Side-chain changes in a minibinder against a Streptomyces nuclear transport factor 2 family protein

The target was a nuclear transport factor 2 family protein from an unclassified Streptomyces, or possibly one domain of it.

Target sequence: MVALWEQHTANGFVVKDADLAAATMVEGASVMHLPTMSGGFGKNYLRGYYRGVFTPGIPRNTTAETVDRSVGSDSLIEEIIMRMPHDQEIPFLLPGPAATGRTVEVPLVVVVKFRDGLMASERLYRDQAAVLAQIGLITAEDLPMAEFTEAARFLRDEVMS

Starting binder, 63 residues: MSLLQRRKIRVALIHAKNVDDAYDELKRVAKTSASDDDDRKRARRRLLDHMEDFKVAVKEVLQ

Folding the sequences together gives this model.
Amino acid sequence: MVALWEQHTANGFVVKDADLAAATMVEGASVMHLPTMSGGFGKNYLRGYYRGVFTPGIPRNTTAETVDRSVGSDSLIEEIIMRMPHDQEIPFLLPGPAATGRTVEVPLVVVVKFRDGLMASERLYRDQAAVLAQIGLITAEDLPMAEFTEAARFLRDEVMS
Amino acid sequence: MSLLQRRKIRVALIHAKNVDDAYDELKRVAKTSASDDDDRKRARRRLLDHMEDFKVAVKEVLQ
């Protein structure tokens, strides 16, 4: 389960091979980035999604830092800090806005379900307000939210240590 | 137009751009005397893959 998840992640992020990423999924699999509803249903559709939308949409120098991981019998939850230079459009994160030249750092939670030794579903939750604030679409000082630097410090100091 | 329909169309348009780019690459590789037969086959395969992805995405728009 953990090894399959790490293989899926490596195939999508590090290897950037949609066919290999799709090979870790069941035929009826689903992937959904909930803040933007980016993703889809079905292994054939998702192969195209990874090939044409997700993998090309990952900026160079993107990093991912695992905060924590919880493993159930047929499920895995991972907390991640993603850091992405906004030097291109990022369709799954910011559909529409052109590159701002700013770097986005965002916490996200991935919920993964497994069936028959393969990934059946992947749902991604994240602080989209922090994303919007960092690229300048909203102003954090005017809203009941924290800047991500405070949240990042908490995670690194109190959870990851 | 609904947000769902708009998102499906956005995905299809991404695939359409990928088709355009793959076609331009195939033209470039076909004109380069240094290109070998494997380079041309790979460029053709990428074009066909993006065309399939576009077709699948359009079916999602139309359902």

Every structure and binding outcome described here came from computation, and none from measurement.

Trial 1. With Arg7→Ile, Ile14→Val, His15→Thr and Asp53→Trp, predicted binding deteriorated sharply relative to the starting sequence. On the binder's first helix, Arg7 had rested against target Met37, Ile14 against target Val53 and Pro91, and His15 against target Gly52. Asp53, on the second helix, had formed a salt bridge with target Arg51. The variant could not be placed reliably on the target. Shorter side chains and the lost charge pair may both have contributed, but their effects were not separated.

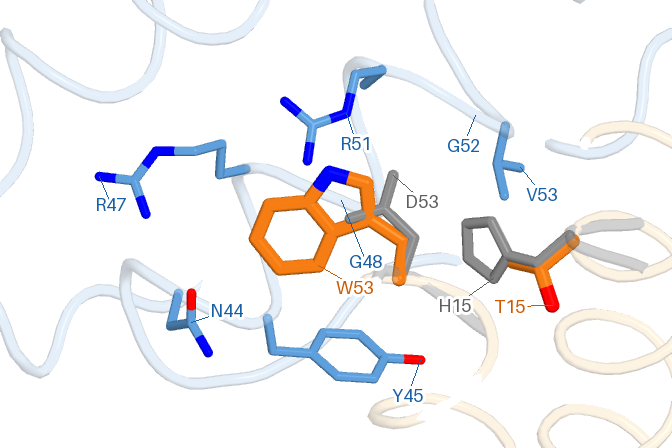
Asp53→Trp and His15→Thr, overlaid on the parent's pose near target Gly48, Arg51 and Gly52, with old side chains gray, new ones orange and target residues blue. In every panel, a dashed line is a polar contact in that particular model; the text follows the consensus of the predictions, so the two can differ.

Trial 2. As for Glu52→His, the binder ended up binding worse in the prediction. Glu52, on the second helix, had made no persistent contact with the target, yet the histidine variant had no dependable binding position. The contacts did not explain the loss, and the starting sequence remained the parent sequence.

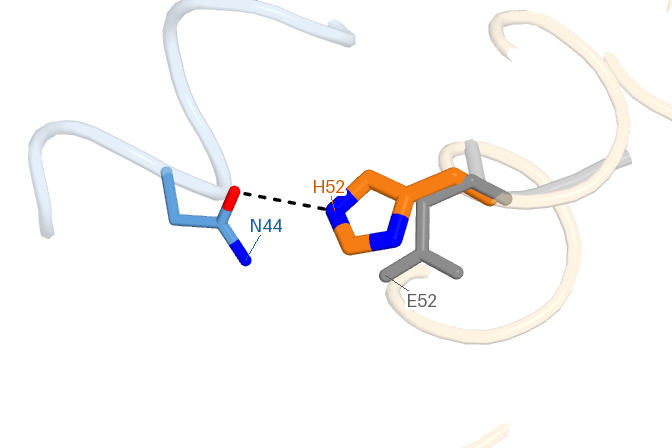
Glu52→His in the binder, shown with target Asn44.

Trial 3. The variant carrying Val11→Tyr, Asp49→Lys, Asp53→Tyr and Val56→Met was predicted to be a far weaker binder than the parent sequence. Val11 had only grazed target Tyr45 and Val53, while Val56 had packed against that same tyrosine. Both aspartates had lain against target Arg51. Removing their negative charges and adding a lysine plausibly made this region less hospitable to the arginine, although the larger residues at binder positions 11 and 56 could also have interfered. No trustworthy complex emerged.

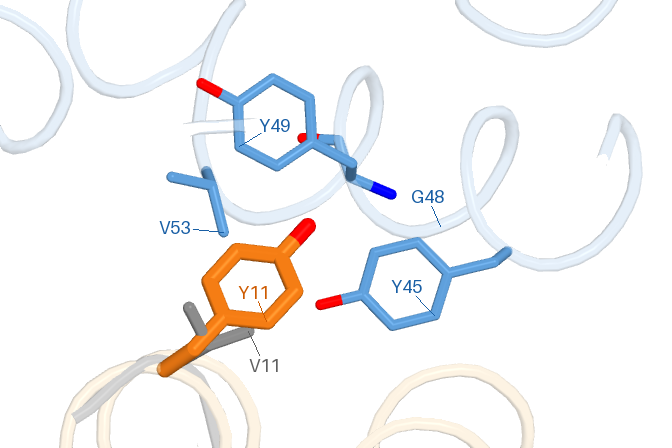
Val11→Tyr, overlaid on the parent's pose among target Tyr45, Gly48, Tyr49 and Val53.

Trial 4. According to the structural model, Lys8→Arg, Val11→His, Asp49→Asn and Glu60→Ile together greatly increased binding to the target. Where valine had made only glancing contact, His11 hydrogen-bonded to target Ser38 and Tyr45 and packed against Ser38, Tyr49 and Val53. A histidine ring offers both a flat face and polar nitrogens, which suits such a mixture of hydroxyl groups and nonpolar surface. Arg8 brushed target Phe41 and Tyr45, whereas the lysine had made no lasting contact. Asn49 stayed against target Arg51, and Ile60 replaced a charged side chain with a hydrocarbon against target Tyr45. His11 showed the clearest change in contacts, but the gain belonged to the set, which was carried forward as the new parent sequence.

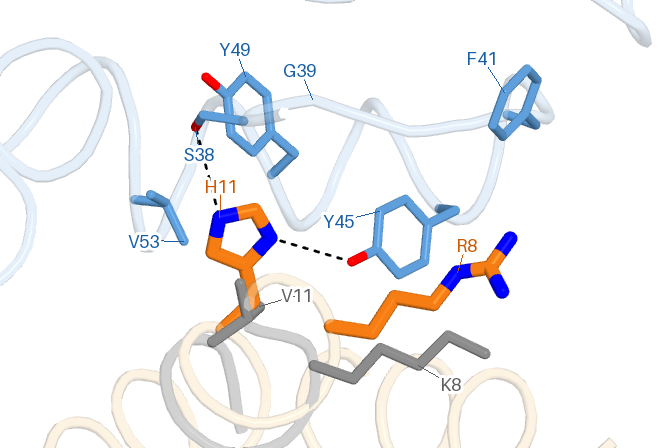
Val11→His and Lys8→Arg, with target Ser38, Phe41, Tyr45, Tyr49 and Val53.

Trial 5. With Leu13→Lys, predicted binding deteriorated greatly relative to the parent sequence. Leu13, on the first helix, had no regular partner on the target, so no lost contact accounted for the variant's uncertain placement. The leucine may have supported the binder's own fold, a role for which a charged lysine is often poorly suited.

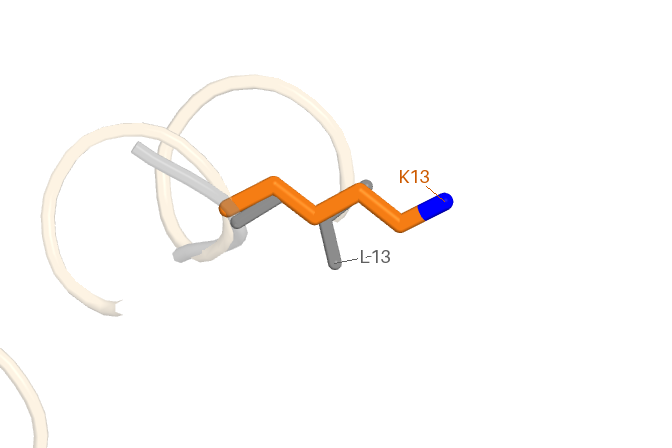
Leu13→Lys, overlaid on the parent's pose, with no target residue near enough to be drawn.

Trial 6. As for Glu52→His, now made in the current parent sequence, the binder ended up with much poorer modelled binding. Here Glu52 had lightly touched target Asn44, and histidine again left the complex poorly defined. The change had thus been unfavorable in both backgrounds, for reasons that so faint a contact did not reveal.

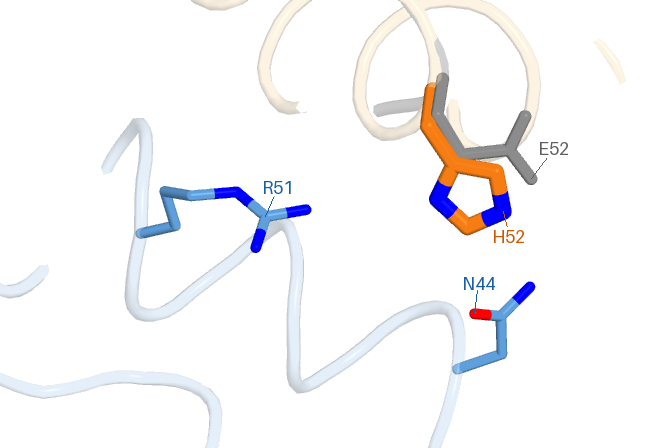
Glu52→His, overlaid on the parent's pose beside target Asn44 and Arg51.

Trial 7. The variant with Leu3→Phe, Arg7→Lys, His15→Ala and Glu52→Gln was computed to be a much weaker binder, with no reliable position on the target. In the parent sequence, Leu3 had packed against target Thr36 and Met37. Arg7 had hydrogen-bonded to the backbone of target Thr36 while lying along Met37, Ser38 and Pro95. His15 had covered target Gly48 and Gly52, whose lack of side chains lets a ring approach their helix closely. Alanine would scarcely reach that surface, though the loss could not be assigned to any one change.

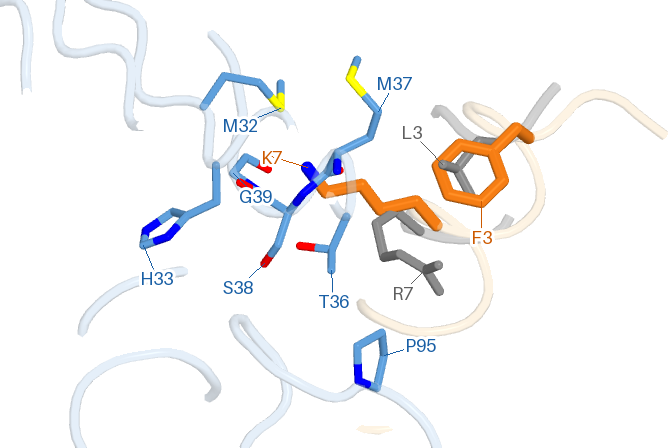
Arg7→Lys and Leu3→Phe, overlaid on the parent's pose near target Thr36, Met37, Ser38 and Pro95.

Trial 8. According to the structural model, Ile14→Tyr strongly decreased binding. Binder Ile14 had fitted against Val53, in a target helix, and Pro91, in a target loop, both nonpolar partners for its branched side chain. The tyrosine variant gave no credible arrangement of the complex. Its long, rigid ring and hydroxyl group probably matched this site less well.

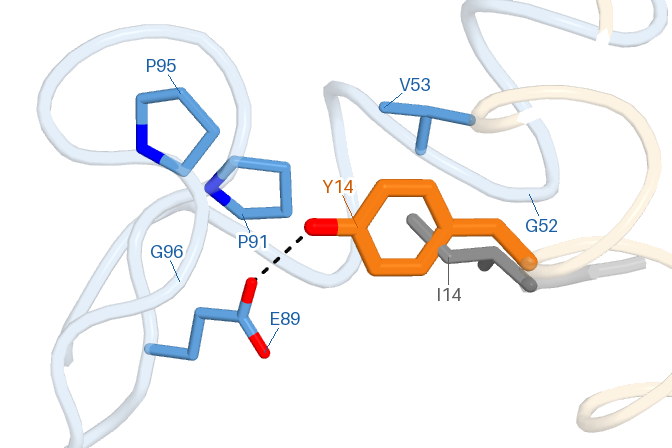
Ile14→Tyr, with target Gly52, Val53, Pro91 and Pro95.

Trial 9. With Arg7→Asn, Ile14→Tyr, Glu52→Thr and Ala57→Phe, predicted binding fell far below that of the parent sequence, and the binder's placement was unresolved. Asparagine was probably too short to follow Arg7 across target Met37, Ser38 and Pro95. Glu52 and Ala57 had only skimmed target Asn44 and Tyr45, respectively. Because Ile14→Tyr had been damaging alone, the result said little about the other changes.

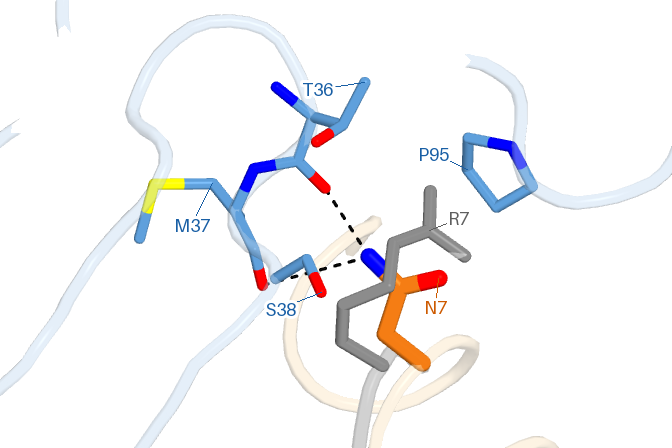
Arg7→Asn, with target Thr36, Met37, Ser38 and Pro95.

Trial 10. As for His11→Gln, Ile14→Gln, His50→Trp and Ala57→Met, the binder was predicted to end up binding far worse. Glutamine can form hydrogen bonds, but it lacks the ring that His11 had set against target Tyr49 and Val53. At binder position 14 it brought a polar amide to a nonpolar site. His50 and Ala57, marginal neighbors of target Arg51 and Tyr45, both grew larger. With no dependable complex to inspect, these remained possible causes only.

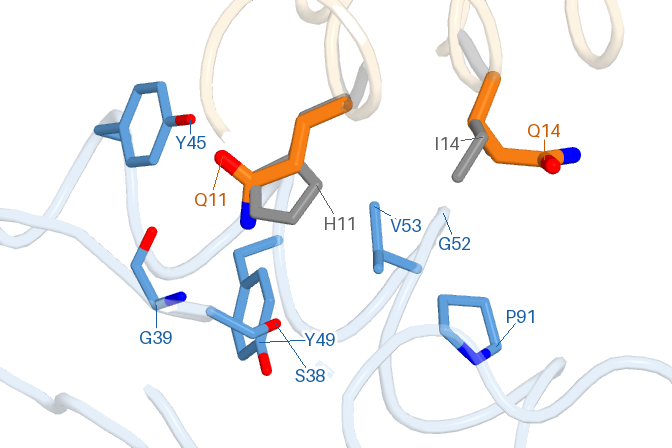
His11→Gln and Ile14→Gln, overlaid on the parent's pose near target Ser38, Tyr45, Tyr49, Val53 and Pro91.

Trial 11. The Ile14→Asp variant, set against the parent sequence, was a far weaker binder in the prediction and had no settled position. A carboxylate is costly to withdraw from water, and target Val53 and Pro91 offered no compensating charge. Together with the tyrosine result, this suggested that the site needed both the shape and the nonpolar character of isoleucine.

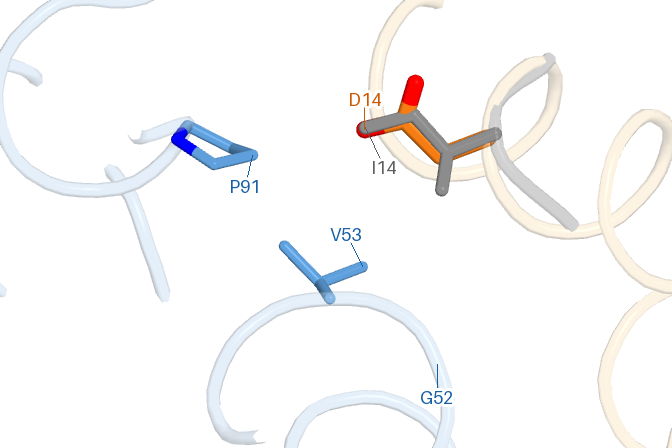
Ile14→Asp, overlaid on the parent's pose beside target Gly52, Val53 and Pro91.

Trial 12. According to the structural model, Ala57→Val greatly reduced binding. Binder Ala57 had been at the fringe of target Tyr45, and the valine variant could not be positioned with confidence. Space may have been tight there, consistent with the losses in the sets containing phenylalanine or methionine at this position, but the contacts did not establish it.

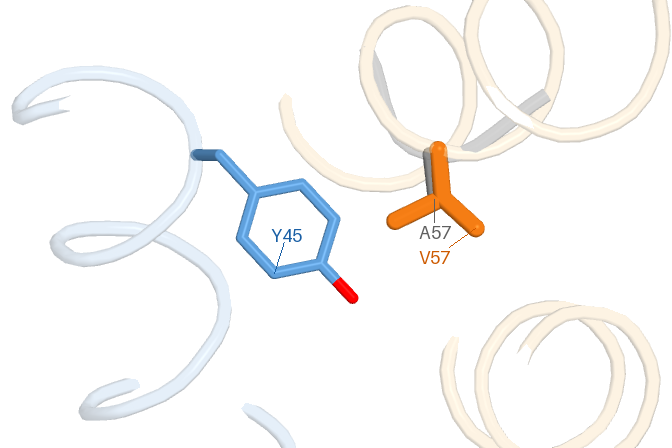
Ala57→Val, shown with target Tyr45.

Trial 13. With Leu3→Val, Arg10→Lys, His15→Leu and Glu52→Tyr, computed binding deteriorated severely, leaving no well-defined complex. Binder Arg10 had formed a salt bridge with target Glu89 and packed against Pro95. Lysine kept the charge but lacked arginine's broad guanidinium group. Valine shortened the side chain facing target Thr36 and Met37, leucine removed the ring over target Gly48 and Gly52, and tyrosine added bulk near target Asn44. Any of these could have mattered.

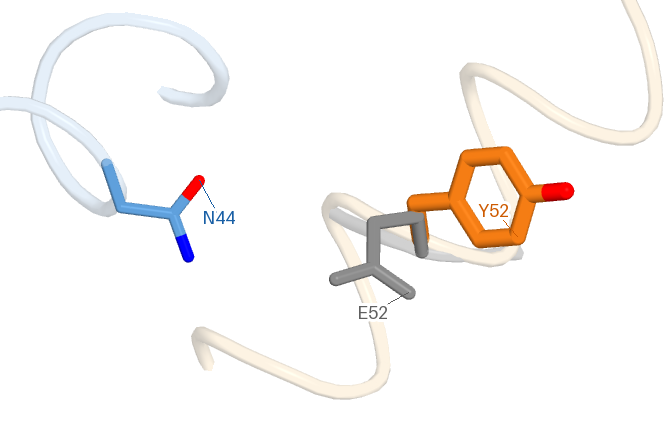
Glu52→Tyr, overlaid on the parent's pose beside target Asn44.

Trial 14. As for Asp53→Glu, the binder ended up with far poorer predicted binding. Binder Asp53 had sat against target Gly48 while forming its salt bridge with Arg51. Glutamate preserved the charge and added only a methylene group, yet no reliable complex was obtained. The site therefore seemed to require a short acidic side chain, a reading that also fitted the sets containing tryptophan or tyrosine there.

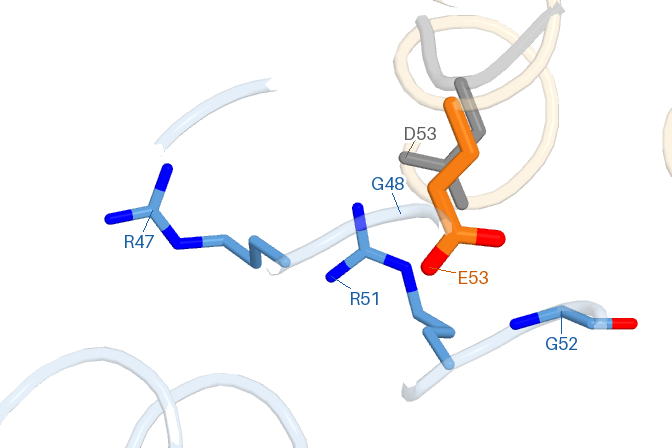
Asp53→Glu, overlaid on the parent's pose near target Arg47, Gly48, Arg51 and Gly52.

Trial 15. The Arg7→Met variant, set against the parent sequence, was predicted to be a much stronger binder. Met7 gave up the hydrogen bond to the backbone of target Thr36 but kept the packing against Met37, Ser38 and Pro95. A flexible, unbranched, uncharged side chain could presumably cover this largely nonpolar surface without the cost of partly burying a charge. Branched isoleucine, charged lysine and short asparagine each lacked one of those features, though they had been tried only alongside other changes. Met7 was carried forward into the parent sequence.

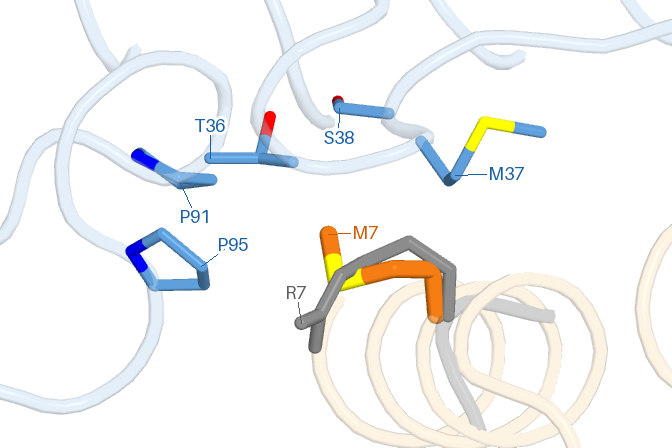
Arg7→Met, with target Thr36, Met37, Ser38, Pro91 and Pro95.

Trial 16. According to the structural model, Arg8→Lys, His11→Phe, Asn49→Asp and Ile60→Glu together decreased binding. Phe11 still packed against target Ser38, Tyr49 and Val53, but lost the histidine's contact with Gly39 and its hydrogen bonds to Ser38 and Tyr45. Lys8 grazed target Tyr45 but no longer Phe41, and Glu60 stayed against that tyrosine. Asp49 gained a salt bridge with target Arg51, which evidently did not offset the rest. The missing hydrogen bonds were a plausible cause, although the other changes restored starting residues and could have shared responsibility.

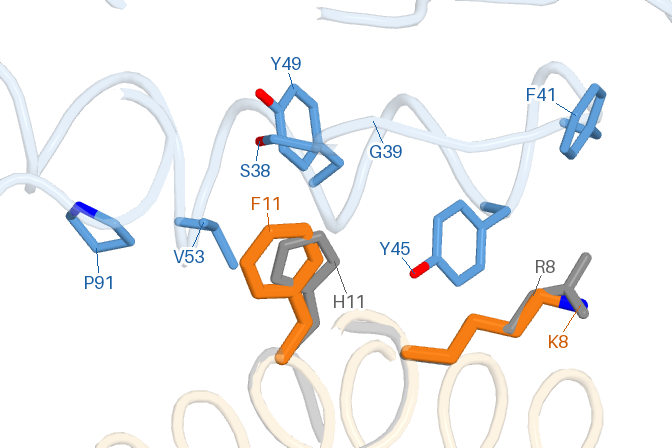
His11→Phe and Arg8→Lys, with target Ser38, Gly39, Phe41, Tyr45, Tyr49 and Val53.

The best design overall came from trial 15 and carried Arg7→Met, Lys8→Arg, Val11→His, Asp49→Asn and Glu60→Ile. Its interface was modelled with confidence, and its predicted binding far exceeded that of the starting binder.

Final sequence: MSLLQRMRIRHALIHAKNVDDAYDELKRVAKTSASDDDDRKRARRRLLNHMEDFKVAVKIVLQ

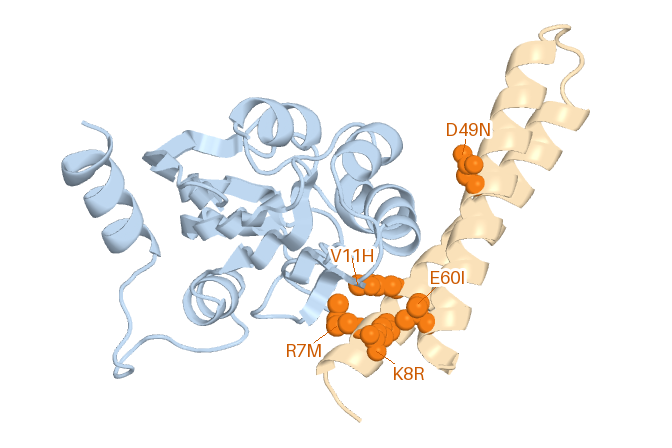
The whole final complex, with the target pale blue, the binder pale orange and side chains that differ from the start as orange spheres.

On the binder's first helix, the predictions favored a flexible nonpolar methionine at position 7 against target Met37, Ser38 and Pro95, and a compact nonpolar isoleucine at 14 against target Val53 and Pro91. Between them, the favored design had a hydrogen-bonding ring, His11, reaching target Ser38 and Tyr45, though its contribution was never isolated. Around this core, Leu3 and Leu4 covered target Met37, Arg10 paired with target Glu89, His15 lay over the target's helical glycines, and Asn18 hydrogen-bonded to the backbone of target Gly52.

On the second helix, the predictions favored a short acid, Asp53, paired with target Arg51, with Asn49 alongside and the nonpolar Val56 and Ile60 against target Tyr45. They disfavored a bulky aromatic or an acid at binder position 14, a longer acid at 53, and enlargement of Ala57. They also disfavored Leu13→Lys and Glu52→His, so having little or no contact with this target did not make a position safe to change.